A minibinder against a Holliday junction resolvase

The target was a Holliday junction resolvase, with the sequence: MEIIIKGLPKHSLNEIYAGKHWSKRKRIKDEYKLIIRSQFKKWLPKDKCYSVSYEFNFKRSPLDVSNTVYMLKLIEDVIFEDDSYKIVQELNIKSKKSKEDFVKINIKELNN

The starting design was a 67-residue minibinder: QSNEIGKLTLEAVKGGDTVTVTFADMKDGSPTLNAVMDGSKYISQDEFYDIILKNAEEFKAFKKANQ

Here is the predicted structure of the unmutated complex.
Amino acid sequence: MEIIIKGLPKHSLNEIYAGKHWSKRKRIKDEYKLIIRSQFKKWLPKDKCYSVSYEFNFKRSPLDVSNTVYMLKLIEDVIFEDDSYKIVQELNIKSKKSKEDFVKINIKELNN
Amino acid sequence: QSNEIGKLTLEAVKGGDTVTVTFADMKDGSPTLNAVMDGSKYISQDEFYDIILKNAEEFKAFKKANQ
């Protein structure tokens, strides 16, 4: 399954270390939920394992892939609401410059 | 081929579960992070992402020390 999400604000992993005001982080999480759910309506099956690949595309200065992990966690919290039942066992992340800001997400269900 | 940034691999083990995280950052604009979990009995989803975050922190420190 391929998902394309447009318009996510850029947030670096450095923000976790620099400013930890919980209300700012909650506002960012709520914004991510709104943007993502306006463009992705499905709910993934529970009690499944997944392989997930992220391609972060930035119109301006791309984040180093190490710094994309904050954005990744924000996205995962929206898509996989219940961590106890949705297990991501494989993860690949790429970060690149592009003509527009978007994230391409490929989700593959893994069989046991 | 590496673009002088290099590669860092972290392995975490709990019970019988293993998480392997490989971080590679390259000048050609194709930096990658790959994480694979072997097992699902002892390492929770939250712990999996904490291990990934820790590897990202360590790789940033590694890059800074080796620039």

The site combined a strand of the target, around Glu90 to Lys96, with a neighbouring helical surface running from Val65 to Glu76. The binder's third strand lay alongside the target strand, its Leu33, Ala35 and Met37 forming backbone hydrogen bonds with the target's Ile93, Leu91 and Gln89. The binder's helix covered the adjoining surface, including the target's Val69, Leu72 and loop residue Val88.

All structures and binding effects described here were computed, and none was measured. Each mutant was made from the running best and compared with it, and substitutions always refer to the binder.

Mutant 1. E57V, in the binder's helix, was predicted to be neutral. Glu57 had rested against the target's Tyr17, and valine did the same. The contact apparently did not depend on a negative charge, since a small hydrocarbon side chain served about as well. The starting design remained the running best.

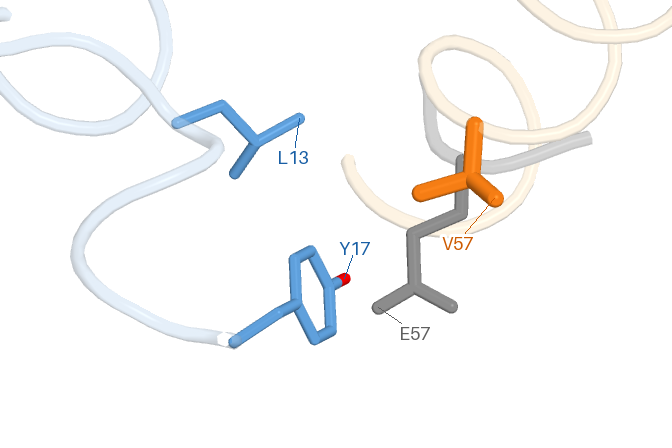
E57V beside the target's Leu13 and Tyr17, with the old side chain in gray, the new one in orange and target residues in blue. Dashes in these pictures mark polar contacts in a single prediction; the text follows the consensus of the predictions, so the two can differ.

Mutant 2. N34V in the third strand, together with F48M in the helix, was predicted to be severely damaging. Asn34 had hydrogen-bonded to the backbone of the target's Leu91, and Phe48 had leaned on the target's Val88. The mutant could not be placed reliably on the target, so its contacts were unknown. Valine has no side-chain hydrogen-bonding group, and methionine replaces a rigid ring with a flexible chain. Either change could have been responsible, and neither was kept.

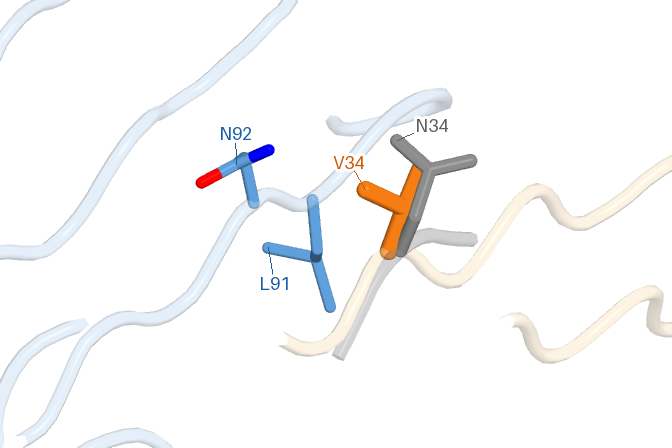
N34V shown with the target's Leu91 and Asn92.

Mutant 3. P31Q, near the start of the third strand, ranked far higher. Pro31 had only made contact with the target's Val65. Glutamine kept that contact, reached the target's Asp64, hydrogen-bonded to the Val65 backbone and paired through its own backbone with the target's Ser95. Proline lacks a backbone NH, so replacing it probably let the strand pairing extend while the side-chain amide added a polar anchor. Elsewhere, the binder's Ser30 and Phe48 gained contacts with the target's Lys94 and Leu91, respectively. The gains seemed to outweigh losing the bond from the binder's Asn34 to Leu91 and a salt bridge from the binder's Asp46 to the target's Lys73. P31Q was carried forward.

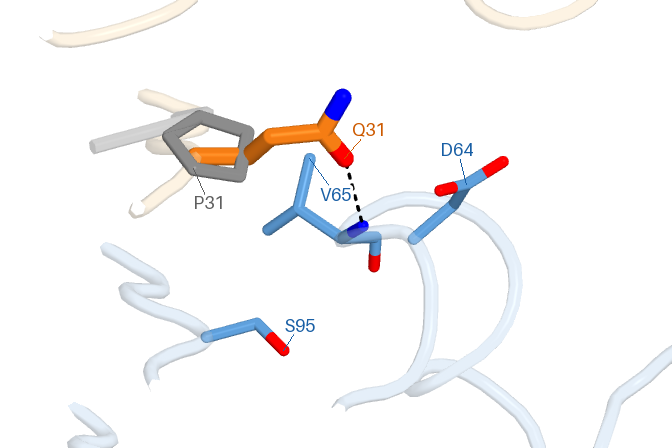
P31Q shown with the target's Asp64, Val65 and Ser95.

Mutant 4. S40G, in the loop after the third strand, was predicted to be tolerated. Ser40 had only grazed the target's Lys86 and Gln89, and glycine stayed in faint contact with Lys86. The serine side chain seemed to contribute little here, but removing it brought no advantage, and the running best was unchanged.

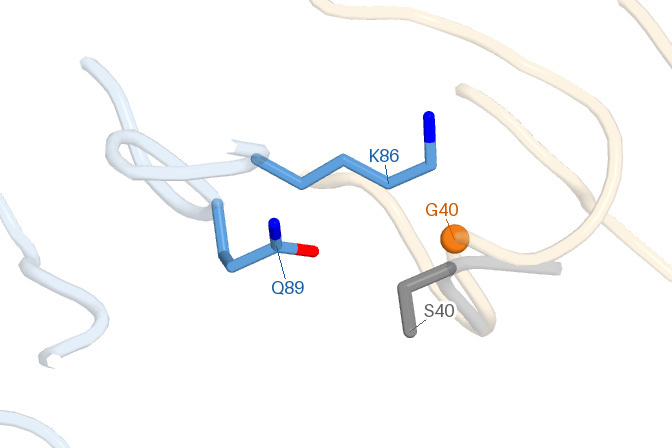
S40G shown with the target's Lys86 and Gln89.

Mutant 5. Combining F23Q in the second strand with L33W in the third was expected to hurt badly. Phe23 and Leu33 had both sat against the target's Val65, and Leu33 also against its Ile93. The new residues kept these contacts and the backbone pairing, and tryptophan even added a hydrogen bond to the Val65 backbone and a contact with the target's Val69. However, the binder's Gln45 lost its hold on the target's Val88, and the binder's Gln31 left the target's Asp64. The bulky indole may have shifted the binder, or glutamine may have been too polar to cover Val65 well. The pair was discarded without the two effects being separated.

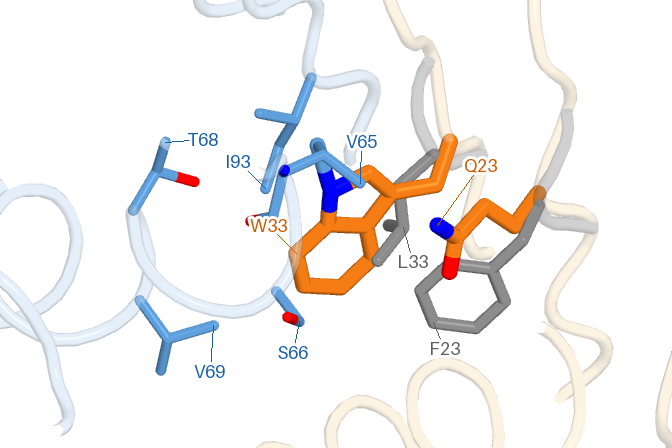
L33W and F23Q shown with the target's Val65, Ser66, Thr68, Val69 and Ile93.

Mutant 6. L33E in the third strand, with K41I in the following loop, ranked far lower. Leu33 had lain against the target's Val65 and Ile93, whereas Lys41 had no lasting contact with the target. No dependable bound arrangement emerged for the mutant. Burying a carboxylate among hydrophobic side chains is costly, which made L33E the likelier cause, although it was not tested alone. Both substitutions were dropped.

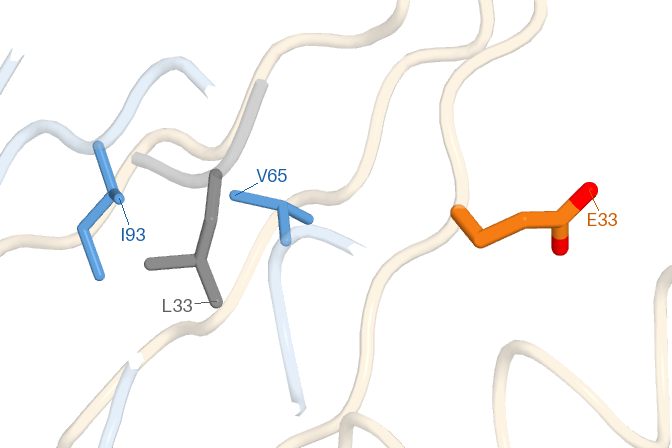
L33E laid onto the earlier design's pose, with the target's Val65 and Ile93.

Mutant 7. N3D, near the binder's amino terminus, left the ranking essentially unchanged. Neither asparagine nor aspartate made steady contact with the target, so the added charge had no obvious partner to attract or repel. It was not kept.

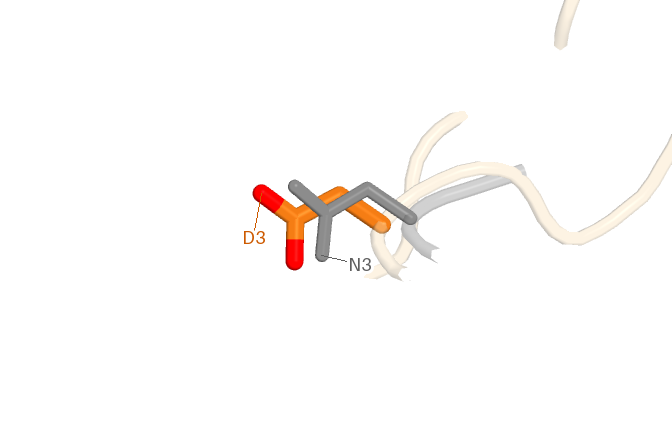
N3D, with no target residue close enough to be drawn.

Mutant 8. Q31R in the third strand and E57S in the helix were together predicted to be strongly deleterious. Gln31 had bonded to the backbones of the target's Val65 and Ser95, while Glu57 by now only skimmed the target's Tyr17. The mutant's position on the target was too uncertain to interpret. Because position 57 had already accepted valine, suspicion fell on the long, charged arginine, which may not have fitted where glutamine did. The running best stood.

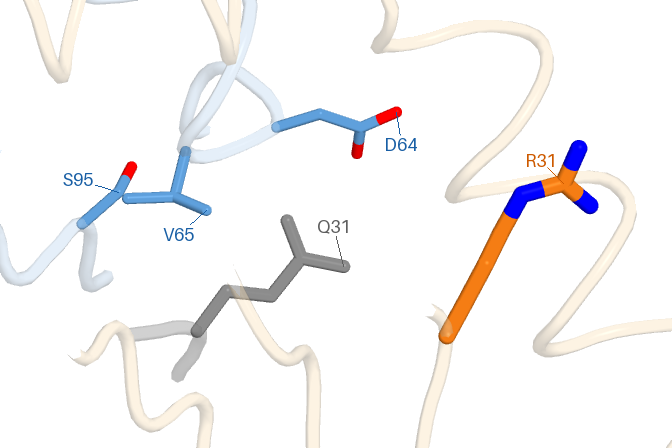
Q31R laid onto the earlier design's pose, with the target's Asp64, Val65 and Ser95.

Mutant 9. Q31I on its own was expected to hurt greatly. Isoleucine still touched the target's Val65, but the hydrogen bond to that residue's backbone, the pairing with the target's Ser95 and the contact with its Asp64 all disappeared. The binder's Ser30 and Thr32 also came away from the target's Lys96 and Lys94. Isoleucine has a backbone NH, so simply removing proline could not account for the predicted benefit of P31Q. The polar, unbranched stem and amide of glutamine probably helped seat this end of the strand, and Gln31 stayed.

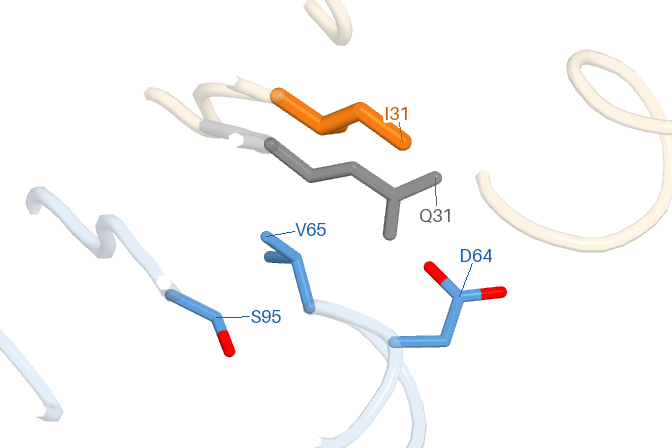
Q31I shown with the target's Asp64, Val65 and Ser95.

Mutant 10. Q45T, early in the binder's helix, ranked much lower. Gln45 had lain against the target's Val88 and hydrogen-bonded to its backbone. Threonine did neither and touched the target's Tyr85 instead, while the binder's Met37 lost its side-chain contact with the target's Gln89. Although threonine is polar, it was probably too short to reach the same backbone group, loosening this end of the interface. Gln45 was retained.

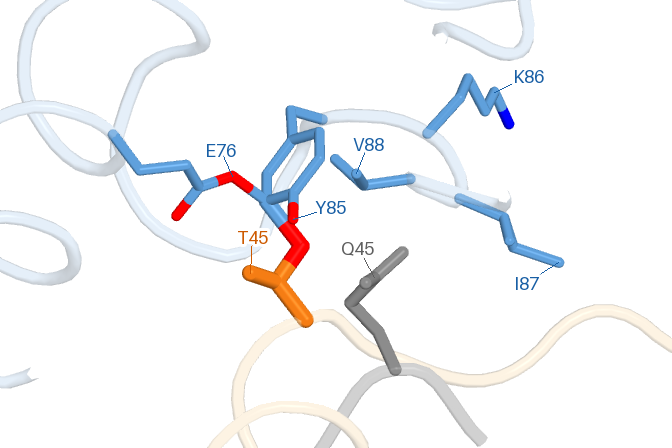
Q45T shown with the target's Glu76, Tyr85, Lys86, Ile87 and Val88.

Mutant 11. T32N in the third strand, paired with A56G in the helix, was predicted to be advantageous. Thr32 had merely rested against the target's Lys94, but asparagine hydrogen-bonded to it, as did the binder's Ser30. An amide oxygen is a suitable acceptor for a lysine amino group. Position 56 only brushed the target's Ser66, both before and after. The binder's Leu33 and Tyr49 also gained contacts with the target's Ser66 and Val69, respectively, while its Gln31 and Met37 lost contacts with the target's Asp64 and Gln89. The bonds to Lys94 offered a plausible explanation, but neither substitution was isolated. Both entered the running best.

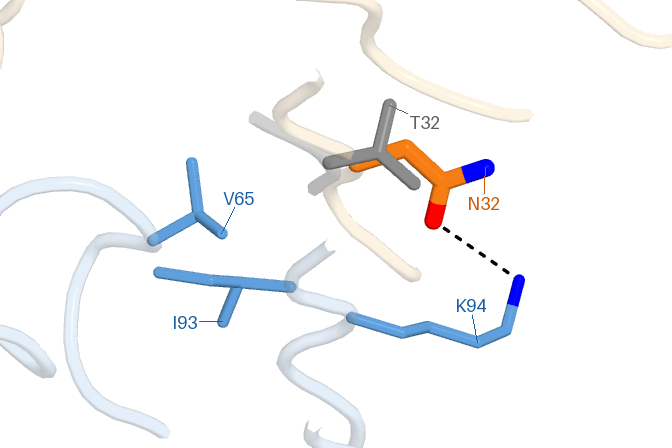
T32N shown with the target's Val65, Ile93 and Lys94.

Mutant 12. Q31D with V36K, both in the third strand, was predicted to be deleterious. Aspartate preserved the hydrogen bonds to the target's Val65 and Ser95 but put a negative charge close to the target's Asp64. Lysine lay against the target's Glu90, as valine had, without forming a salt bridge. The binder's Ser30 and Asn32 also lost their hydrogen bonds to the target's Lys94. Repulsion from Asp64 may have unsettled this part of the strand, though V36K could have contributed. Neither was carried forward.

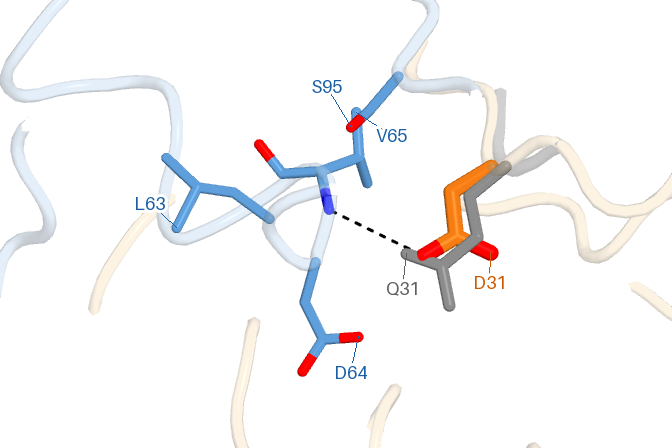
Q31D shown with the target's Leu63, Asp64, Val65 and Ser95.

Mutant 13. N55S, in the binder's helix, ranked higher. Neither residue was in steady contact with the target. Elsewhere, the binder's Ser40 settled against the target's Ile87, and its Ser30 lost a packing contact with the target's Lys94. These small shifts did not explain the result, which may have been an indirect effect. The mutant became the running best.

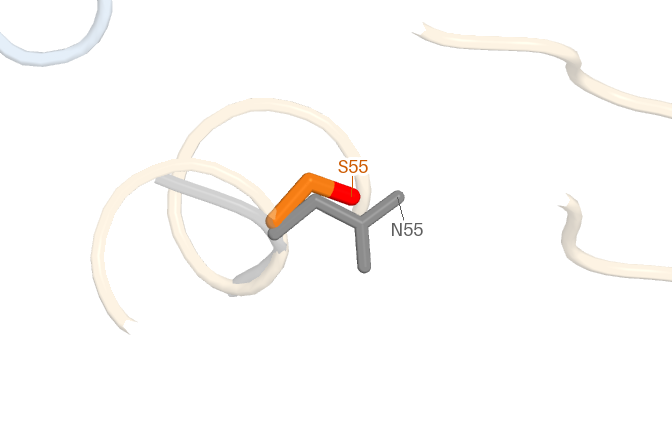
N55S, with no target residue close enough to be drawn.

Mutant 14. N34Q in the third strand and I52V in the helix were predicted to be tolerated as a pair. Asn34 was by then hydrogen-bonded to the target's Asn92, and the longer glutamine kept this bond while lying more closely against that residue. Valine retained isoleucine's contact with the target's Val69 but no longer reached its Ser66. Both substitutions conserved the side-chain chemistry, which probably explained the small effect. The running best did not change.

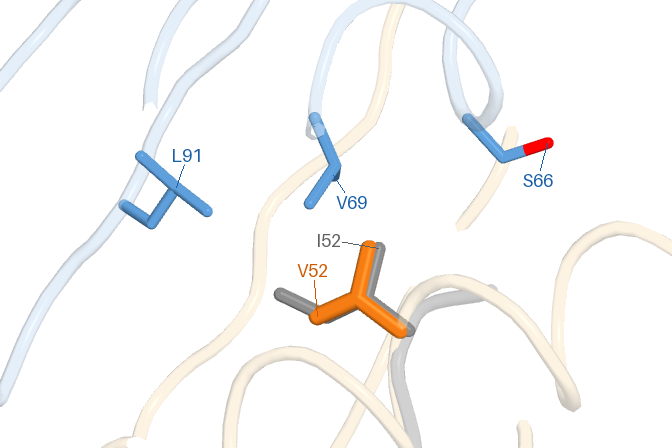
I52V shown with the target's Ser66, Val69 and Leu91.

Mutant 15. F48D, in the binder's helix, was predicted to be highly damaging. Phe48 had covered the target's Val88 and Leu91, and with aspartate there the complex could not be modelled with confidence. A short, charged side chain probably left this hydrophobic patch uncovered and may also have weakened the binder's own core. Phe48 was kept.

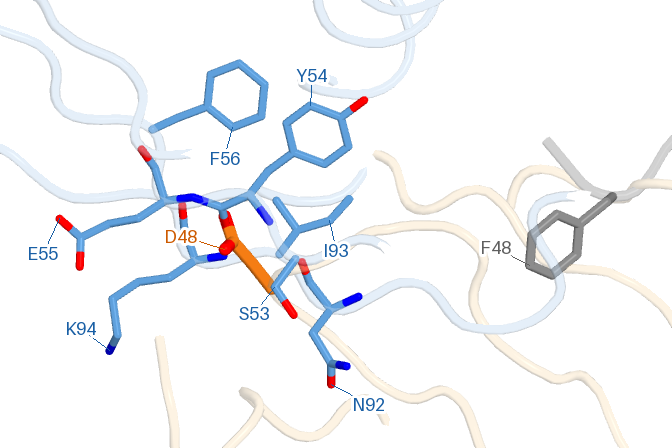
F48D laid onto the earlier design's pose, with target residues including Tyr54, Phe56, Asn92 and Ile93.

Mutant 16. N34H, in the third strand, was predicted to be neutral. Histidine gave up asparagine's hydrogen bond to the target's Asn92 for one to its Glu90, and lay against both residues. The binder's Phe48 gained a contact with the target's Gln89, while its Ser40 left the target's Ile87. One polar interaction seemed to stand in for another, and the substitution was not adopted.

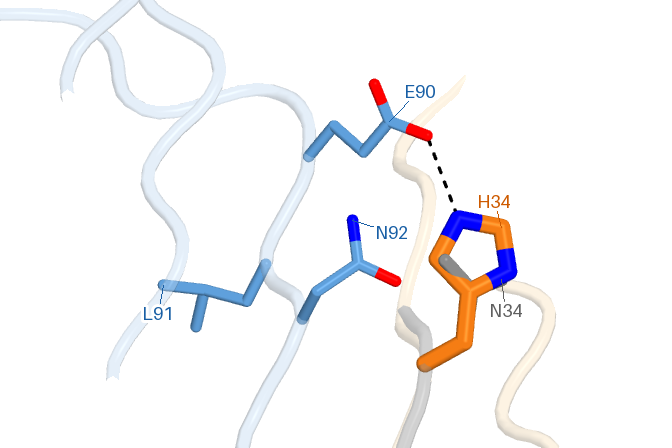
N34H shown with the target's Glu90, Leu91 and Asn92.

The best design overall was mutant 13, which carried P31Q, T32N, N55S and A56G. It ranked far higher than the starting design, and its interface was predicted with confidence. Its sequence was: QSNEIGKLTLEAVKGGDTVTVTFADMKDGSQNLNAVMDGSKYISQDEFYDIILKSGEEFKAFKKANQ

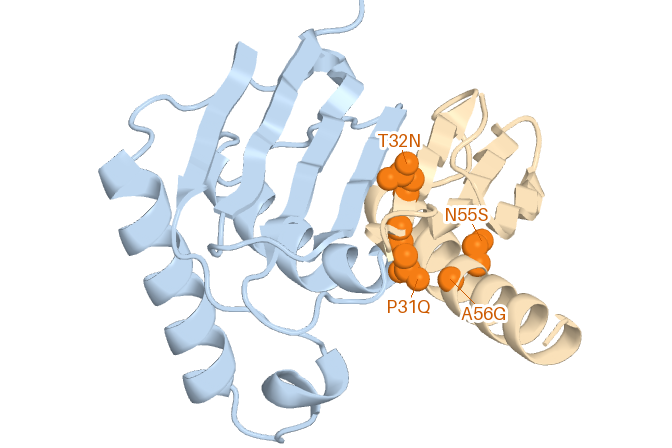
The final complex, with the target in pale blue, the binder in pale orange and side chains that differ from the start as orange spheres.

For this target, the predictions favored a binder strand paired with the target's backbone from Gln89 to Ser95, secured at both ends of the interface by glutamines. The binder's Gln31 reached the backbone of the target's Val65, and its Gln45 reached that of the target's Val88. Proline or isoleucine at 31 and threonine at 45 ranked far lower, and charged residues at 31 appeared only in lower-ranking pairs. Along the strand, neutral polar side chains were favored, with Ser30 and Asn32 bonding to the target's Lys94 and with asparagine, glutamine or histidine at 34.

Between these anchors, the predictions favored hydrophobic cover. The binder's Phe48 lay over the target's Val88 and Leu91, and its Phe23 and Leu33 over the target's Val65. The binder's Tyr49, Ile52 and Leu53 surrounded the target's Val69, though of these only Ile52 was varied. The changes to avoid were a charge at 48 and, on the less certain evidence of paired substitutions, charge or extra bulk at 33 and loss of the aromatic ring at 23. Binder positions 3, 40 and 57 tolerated the single substitutions tried, with no predicted gain in binding.